Substitutions in a minibinder against the transcriptional regulator MraZ

Target, MraZ: MFLSTFEKQLDSKRRIVVPQEFRAAVSGPFDGIFCFPSIEADCLEAGGKALFDRYQAVIEEMPFGDPTRTALETSILGGMAKLTFDTAGRITLPDHLCDMFGLTDSVAVVGMGERFQIWSREAFQAHRAQQRDLAREGLAALRAQQRAAKFAGGAA

Starting binder, 93 residues: GPAGQAQALQQAAQQLRQVIYDAPAADDAEPEEEAAPEDDPDKKKKKKKKRKKASKKVRKRYRKVYREFRKALLKVLRGRSGGPSSFLRLLRR

Backbone model:
């Protein structure tokens, strides 16, 4: 279970210390993580073997030759990095992933339950502001849906 | 239309593939495999400055390629049943 948000420094060799809580939560065939470009947010997705297997299974259910399947294979499987922890618990981020997401000095390492994400500081701050607004709207919609469900059940 | 969206996605995927497949081989060509300590400040400063100059242009290009790819992909997913939210939820869980 990946919980909490940590600010980490990206050193001159593009290494970050993965929080010990996250290293302890990872399981898989090697001492490290799978890491790939997110398609839903301006960040990297990261986690253990289970995360990789889930994405691969969903992609493999799509028809072979489907342009969408090829696109997901390119972005996720082709962009996938297996990043081993060194003795200090650091991973080395490939230059192309750092370049794609503007990872330079400070990064946010964000727990998401069964996975975590790596963000530039700037992108994460913008994301947090947007998510706060969406959570407000979602709560209002949920309360309206629950009210509508009670009315439909009572009216029938 | 849908044919235009699929073509745009294919073009963006080609550009992304070039970035992914070309970059790792070039970056991994450096000989120093071990994470040596940074105990030479002049080497550390010179390497950071060289990387900063070279990577600024590369960073801008790679970020543009990734953003265009994601934009094209989400347009195609928007045309599918359930839209991108339903499909992306399946990818996460």

The site on MraZ was largely helical. Binder helix 1 ran along the target from Pro67 to Gly79. Helix 2 reached from target Asp99, Met100 and Phe101 to the strand and loop spanning Pro37 to Asp42, and helix 3 met target Glu40, Arg54, Tyr55, Val58 and Leu72. All structures and binding outcomes came from computation, and none was measured. Below, target residues are labelled as such, and all others belong to the binder.

Arg51→Tyr/Arg63→Tyr decreased predicted affinity relative to the starting design. Arg51 had no stable contact, whereas Arg63 had formed a salt bridge with target Asp42 and rested against target Met100. Tyrosine cannot supply that charge, making position 63 the likelier cause, but the mutant could not be placed reliably on the target.

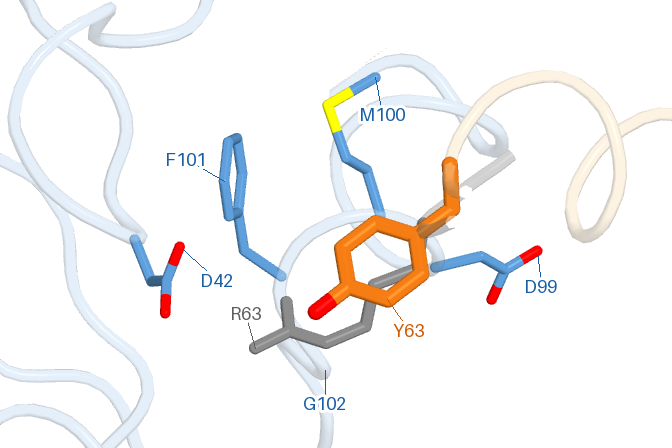
Arg63→Tyr, with the old side chain in gray, the new one in orange, and target residues including Asp42 and Met100 in blue. The close-ups each come from a single predicted structure, whose polar contacts are dashed; the description keeps to bonds found in a majority of the models.

Predicted affinity also decreased with Arg51→Gln/Arg63→Lys/Arg70→Met/Leu91→Tyr. Lysine kept the charge at position 63, but methionine could not reproduce the hydrogen bond from Arg70 to the backbone of target Ala41. Tyrosine added bulk and polarity where Leu91 had fitted against target Ile39, Tyr55 and Val58. No dependable pose emerged to distinguish these possible costs.

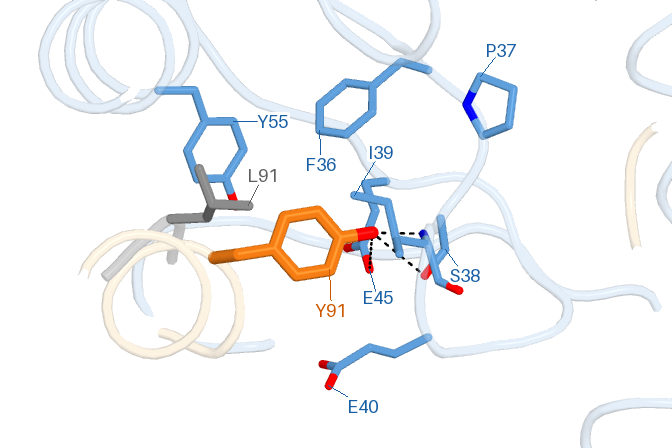
Leu91→Tyr near target Ile39, Glu40 and Tyr55.

Arg51→Gln/Val76→Asn/Leu88→Arg/Arg93→Tyr left predicted affinity about the same and was not retained. Asn76 hydrogen-bonded to target Thr68, Arg88 formed a salt bridge with target Glu40, and Tyr93 met target Arg54 and Arg115 in place of Glu114. Arg92, however, stopped packing against target Glu40, and the added polar contacts brought no net benefit.

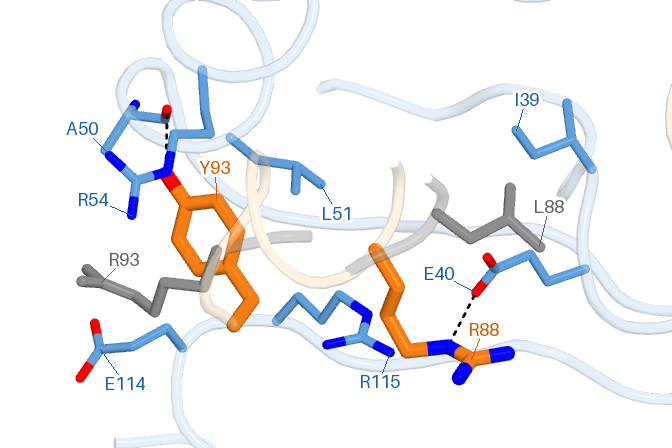
Arg93→Tyr and Leu88→Arg with target Glu40, Arg54, Glu114 and Arg115.

Ala13→Thr/Leu90→Phe produced a large increase in predicted affinity and became the running best. Ala13 had only grazed target Thr74, while threonine lay against target Thr70, Ala71 and Thr74. Position 90 exchanged a backbone hydrogen bond to target Arg54 for packing against that residue, and Tyr66 lost its bond to the backbone of target Ala41. Both larger side chains plausibly filled spare room, although their contributions were not separated.

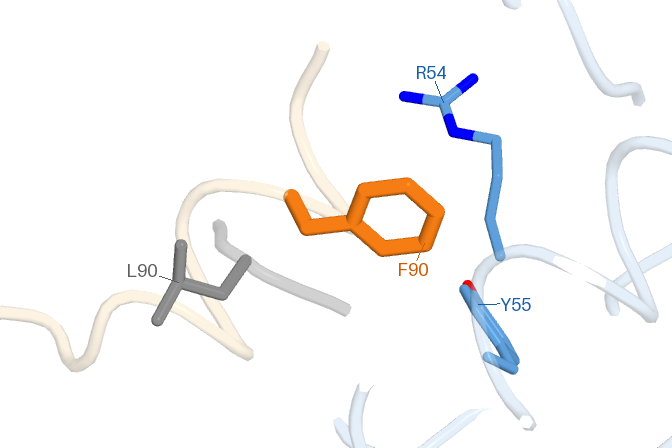
Leu90→Phe beside target Arg54 and Tyr55.

On this new background, Leu9→Ala/Arg80→Lys sharply decreased predicted affinity. Alanine no longer reached target Ala71 as Leu9 had, and Ile20 lost contact with target Gly79. Lys80 kept the hydrogen bond to target Thr68 but not the salt bridge with target Asp66. Looser packing of helix 1, the missing charge pair, or both could have been responsible.

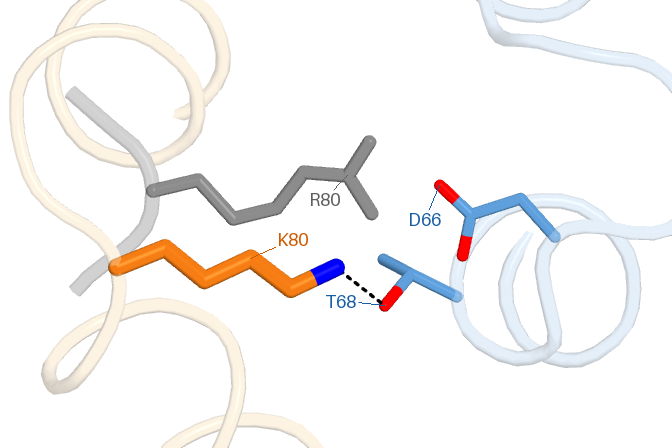
Arg80→Lys with target Asp66 and Thr68.

Thr13→Tyr/Arg59→Glu/Leu73→Val/Phe90→Trp likewise caused a large decrease in predicted affinity. Tyr13 engaged target Thr74 and Ser75 but gave up target Thr70 and Ala71. The binder shifted, perhaps to accommodate that ring, and Gln10 and Leu16 lost packing. Glu59 placed a negative charge against target Asp99, while Val73 still touched target Ile39. New contacts from Trp90 to target Leu51, Glu114 and Arg115 did not rescue the mutant.

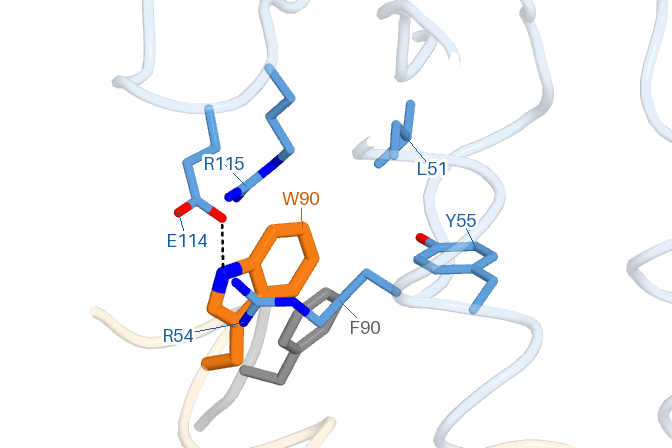
Phe90→Trp among target Leu51, Arg54, Glu114 and Arg115.

With Asp27→Lys/Tyr62→Leu/Tyr66→Leu/Leu88→His, predicted affinity decreased. Lys27 removed a like-charge pairing with target Asp95 but found no partner. Both leucines still touched target Met100, yet position 62 lost target His96 and Asp99, and position 66 lost target Pro37 and Ser38, suggesting that leucine lacked the reach of a ring. His88 and the Arg92 salt bridge also disengaged from target Glu40.

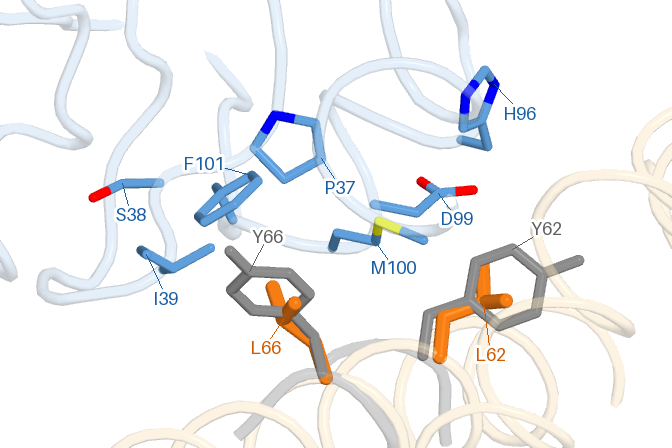
Tyr66→Leu and Tyr62→Leu with target Pro37, Ser38, His96 and Met100.

Leu16→Val/Arg70→Ile/Leu73→Lys/Leu88→Phe decreased predicted affinity greatly. Its pose was too uncertain to assign new contacts. Isoleucine could not replace the bond from Arg70 to the backbone of target Ala41, and lysine introduced a charge where Leu73 had met the hydrophobic target Ile39. Packing by position 16 on target Thr74 and Ser75, and by position 88 on target Glu40, may also have suffered.

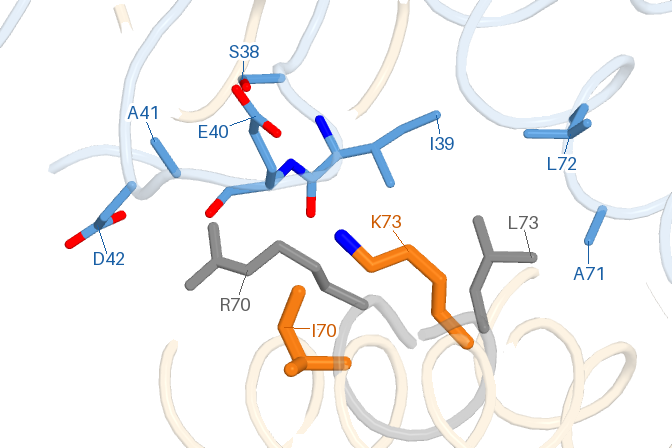
Arg70→Ile and Leu73→Lys, overlaid on the earlier design's pose, near target Ile39, Ala41 and Leu72.

Glu30→Gln/Arg51→Val/Arg67→Phe/Ser86→Thr increased predicted affinity, and all four substitutions were carried forward. Only position 67 gained direct contact: arginine had no stable partner, whereas phenylalanine settled against target Met100 and Phe101. Covering this hydrophobic patch was the simplest explanation, though other contacts changed too. Arg59 gained a salt bridge with target Asp99, Phe87 moved from target Val58 to target Met62 and Thr68, and Phe90 left target Arg54.

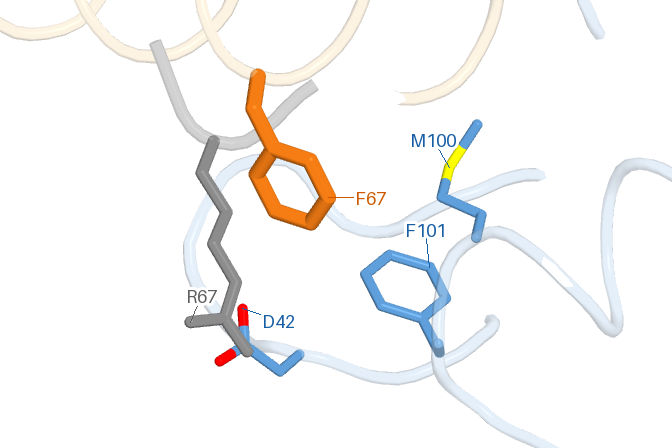
Arg67→Phe near target Asp42, Met100 and Phe101.

Predicted affinity was essentially unchanged by Arg59→Phe/Tyr66→Phe, so the running best stood. Phe59 still lay against target Asp95, His96 and Asp99, without the salt bridge. Phe66 kept its packing on target Pro37 and Met100 but lacked the hydroxyl that had bonded to the backbone of target Pro37 and Ser38. Packing appeared to matter more here than these polar bonds.

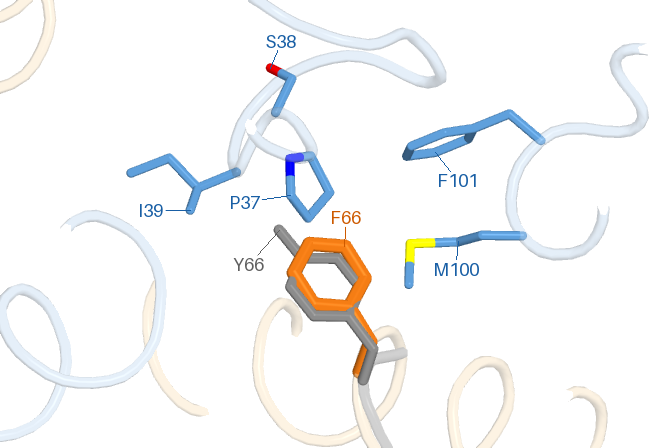
Tyr66→Phe with target Pro37, Ser38 and Met100.

Ile20→Thr/Phe67→Leu/Arg80→Lys/Leu88→Gln also made little difference to predicted affinity and was set aside. Thr20 only brushed target Thr74, Gly78 and Gly79, Gln88 drew back from target Glu40, and Leu67 lost target Met100 and Phe101. The contacts did not explain why these losses were tolerated, which cautioned against crediting Phe67 alone for the earlier gain. Lys80 this time kept the salt bridge with target Asp66, showing that lysine could serve there.

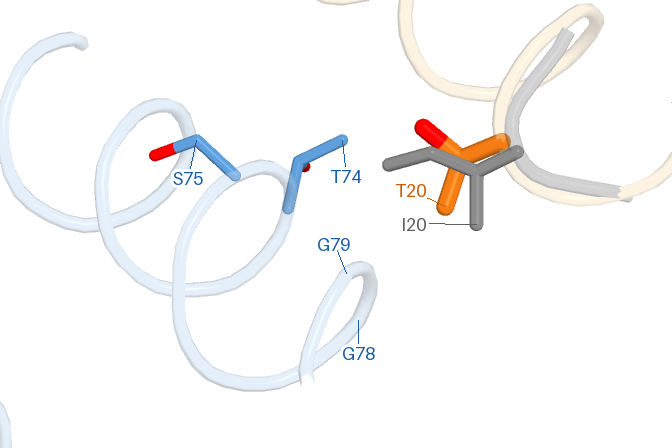
Ile20→Thr beside target Thr74, Gly78 and Gly79.

Val19→Ala/Ile20→Thr/Pro24→Gln/Tyr66→Phe gave an increase in predicted affinity and became the running best. Pro24 had scarcely reached target His96, whereas Gln24 hydrogen-bonded to the backbone of target Gly78, and removing proline may also have steadied helix 1. Position 19 stayed out of contact, Thr20 touched the target only lightly, and Phe66 again packed without hydrogen bonds. Because the last two had appeared in neutral mutants, Gln24 was a plausible contributor, but it was never tested alone.

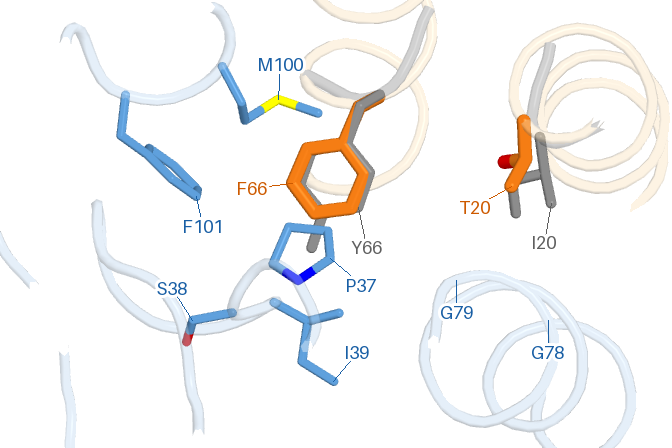
Tyr66→Phe and Ile20→Thr with target Pro37, Gly78, Gly79 and Met100.

Arg63→Gln/Phe66→Val/Arg70→Gln/Leu88→His decreased predicted affinity. Gln63 lost the hydrogen bond to the backbone of target Met100, and Val66 fell short of target Pro37. Gln70 still bonded to the target backbone, at Ser38 and Ile39, but lacked the salt bridge that Arg70 now made with target Asp42. His88 made little contact, and Arg92 lost its salt bridge with target Glu40. Poorer charge pairing with this acidic loop probably contributed.

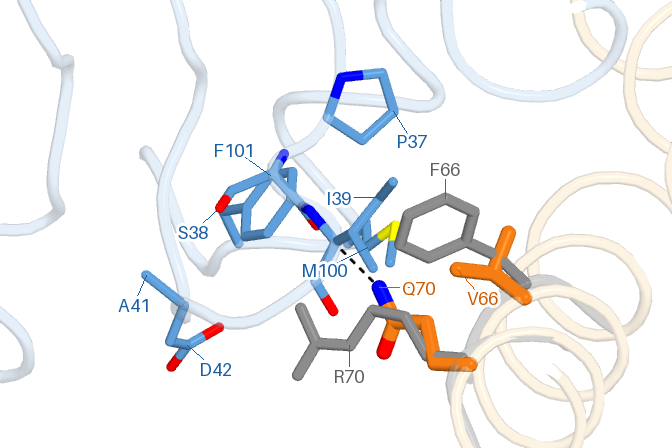
Arg70→Gln and Phe66→Val near target Pro37, Ser38, Asp42 and Met100.

Asp27→Met/Phe66→Ile/Phe69→Tyr/Leu73→Met led to a steep decrease in predicted affinity. Despite its like charge, Asp27 had hydrogen-bonded to target Asp95, as well as to target His96, and methionine held neither. Ile66 lost most of the ring's packing, and Tyr69 kept target Ser75 but lost target Ala71. Met73 extended beyond target Ile39 to target Leu72 and Ile76. The binder shifted and helix 1 changed partners, suggesting that the larger residues at 69 and 73 fitted poorly.

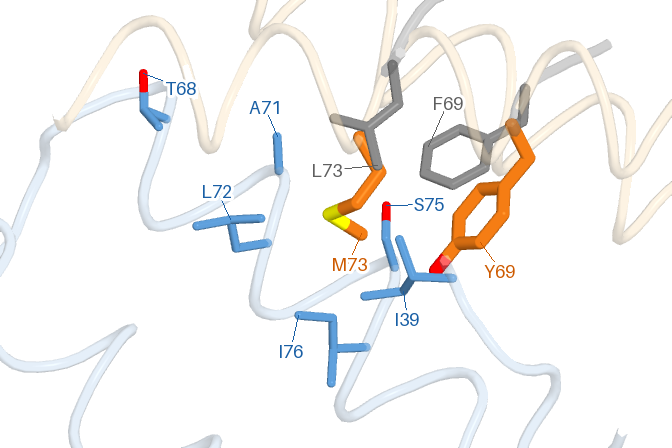
Leu73→Met and Phe69→Tyr among target Ile39, Ala71, Leu72, Ser75 and Ile76.

Gly1→Ser/Arg59→Phe had no clear effect on predicted affinity and was not kept. Position 1 made no lasting contact in either form. Phe59 again preserved packing on target Asp95, His96 and Asp99, supporting the inference that the salt bridge there was dispensable.

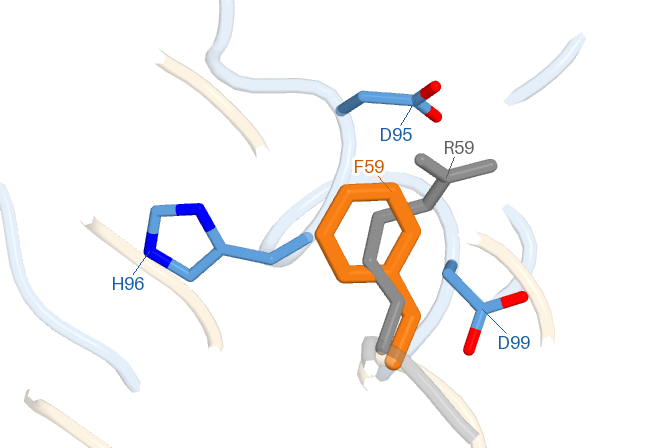
Arg59→Phe with target Asp95, His96 and Asp99.

The best design overall carried Ala13→Thr/Val19→Ala/Ile20→Thr/Pro24→Gln/Glu30→Gln/Arg51→Val/Tyr66→Phe/Arg67→Phe/Ser86→Thr/Leu90→Phe. Its interface was modelled with confidence, and its predicted affinity was far above that of the starting binder.

Final binder: GPAGQAQALQQATQQLRQATYDAQAADDAQPEEEAAPEDDPDKKKKKKKKVKKASKKVRKRYRKVFFEFRKALLKVLRGRSGGPSTFLRFLRR

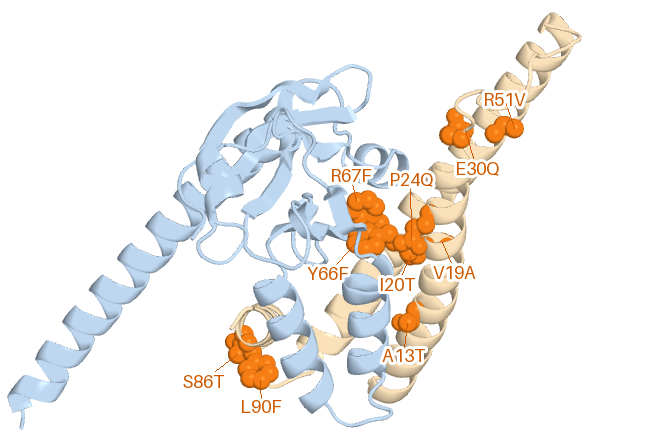
The final complex, with the target in pale blue, the binder in pale orange, and side chains that differ from the start as orange spheres.

Since every mutant combined substitutions, preferences at single positions remained inferences. On helix 1, the predictions favored leucines at 9 and 16 around a compact threonine at 13, facing target Pro67 to Ser75. Further along, they favored hydrogen bonds from Gln24 to target Gly78 and from Asp27 to target Asp95 and His96. On helix 2, they favored aromatic rings at 62 and 66, and less certainly 67, around target Met100, with Phe69 near target Ala71 and Leu73 on target Ile39. Positive charges at 70, 80 and 92 matched target Asp42, Asp66 and Glu40, while Phe87, Phe90 and Leu91 covered the hydrophobic surface around target Val58 and Leu72.

The predictions tolerated loss of the salt bridge at 59 and the hydroxyl at 66. They argued against aliphatic residues at 66 and against replacing Asp27, Arg63, Arg70 or especially Leu73, changes that always accompanied decreased predicted affinity. They also disfavored mutants whose bulkier side chains gained local contacts while the binder as a whole moved out of its pose.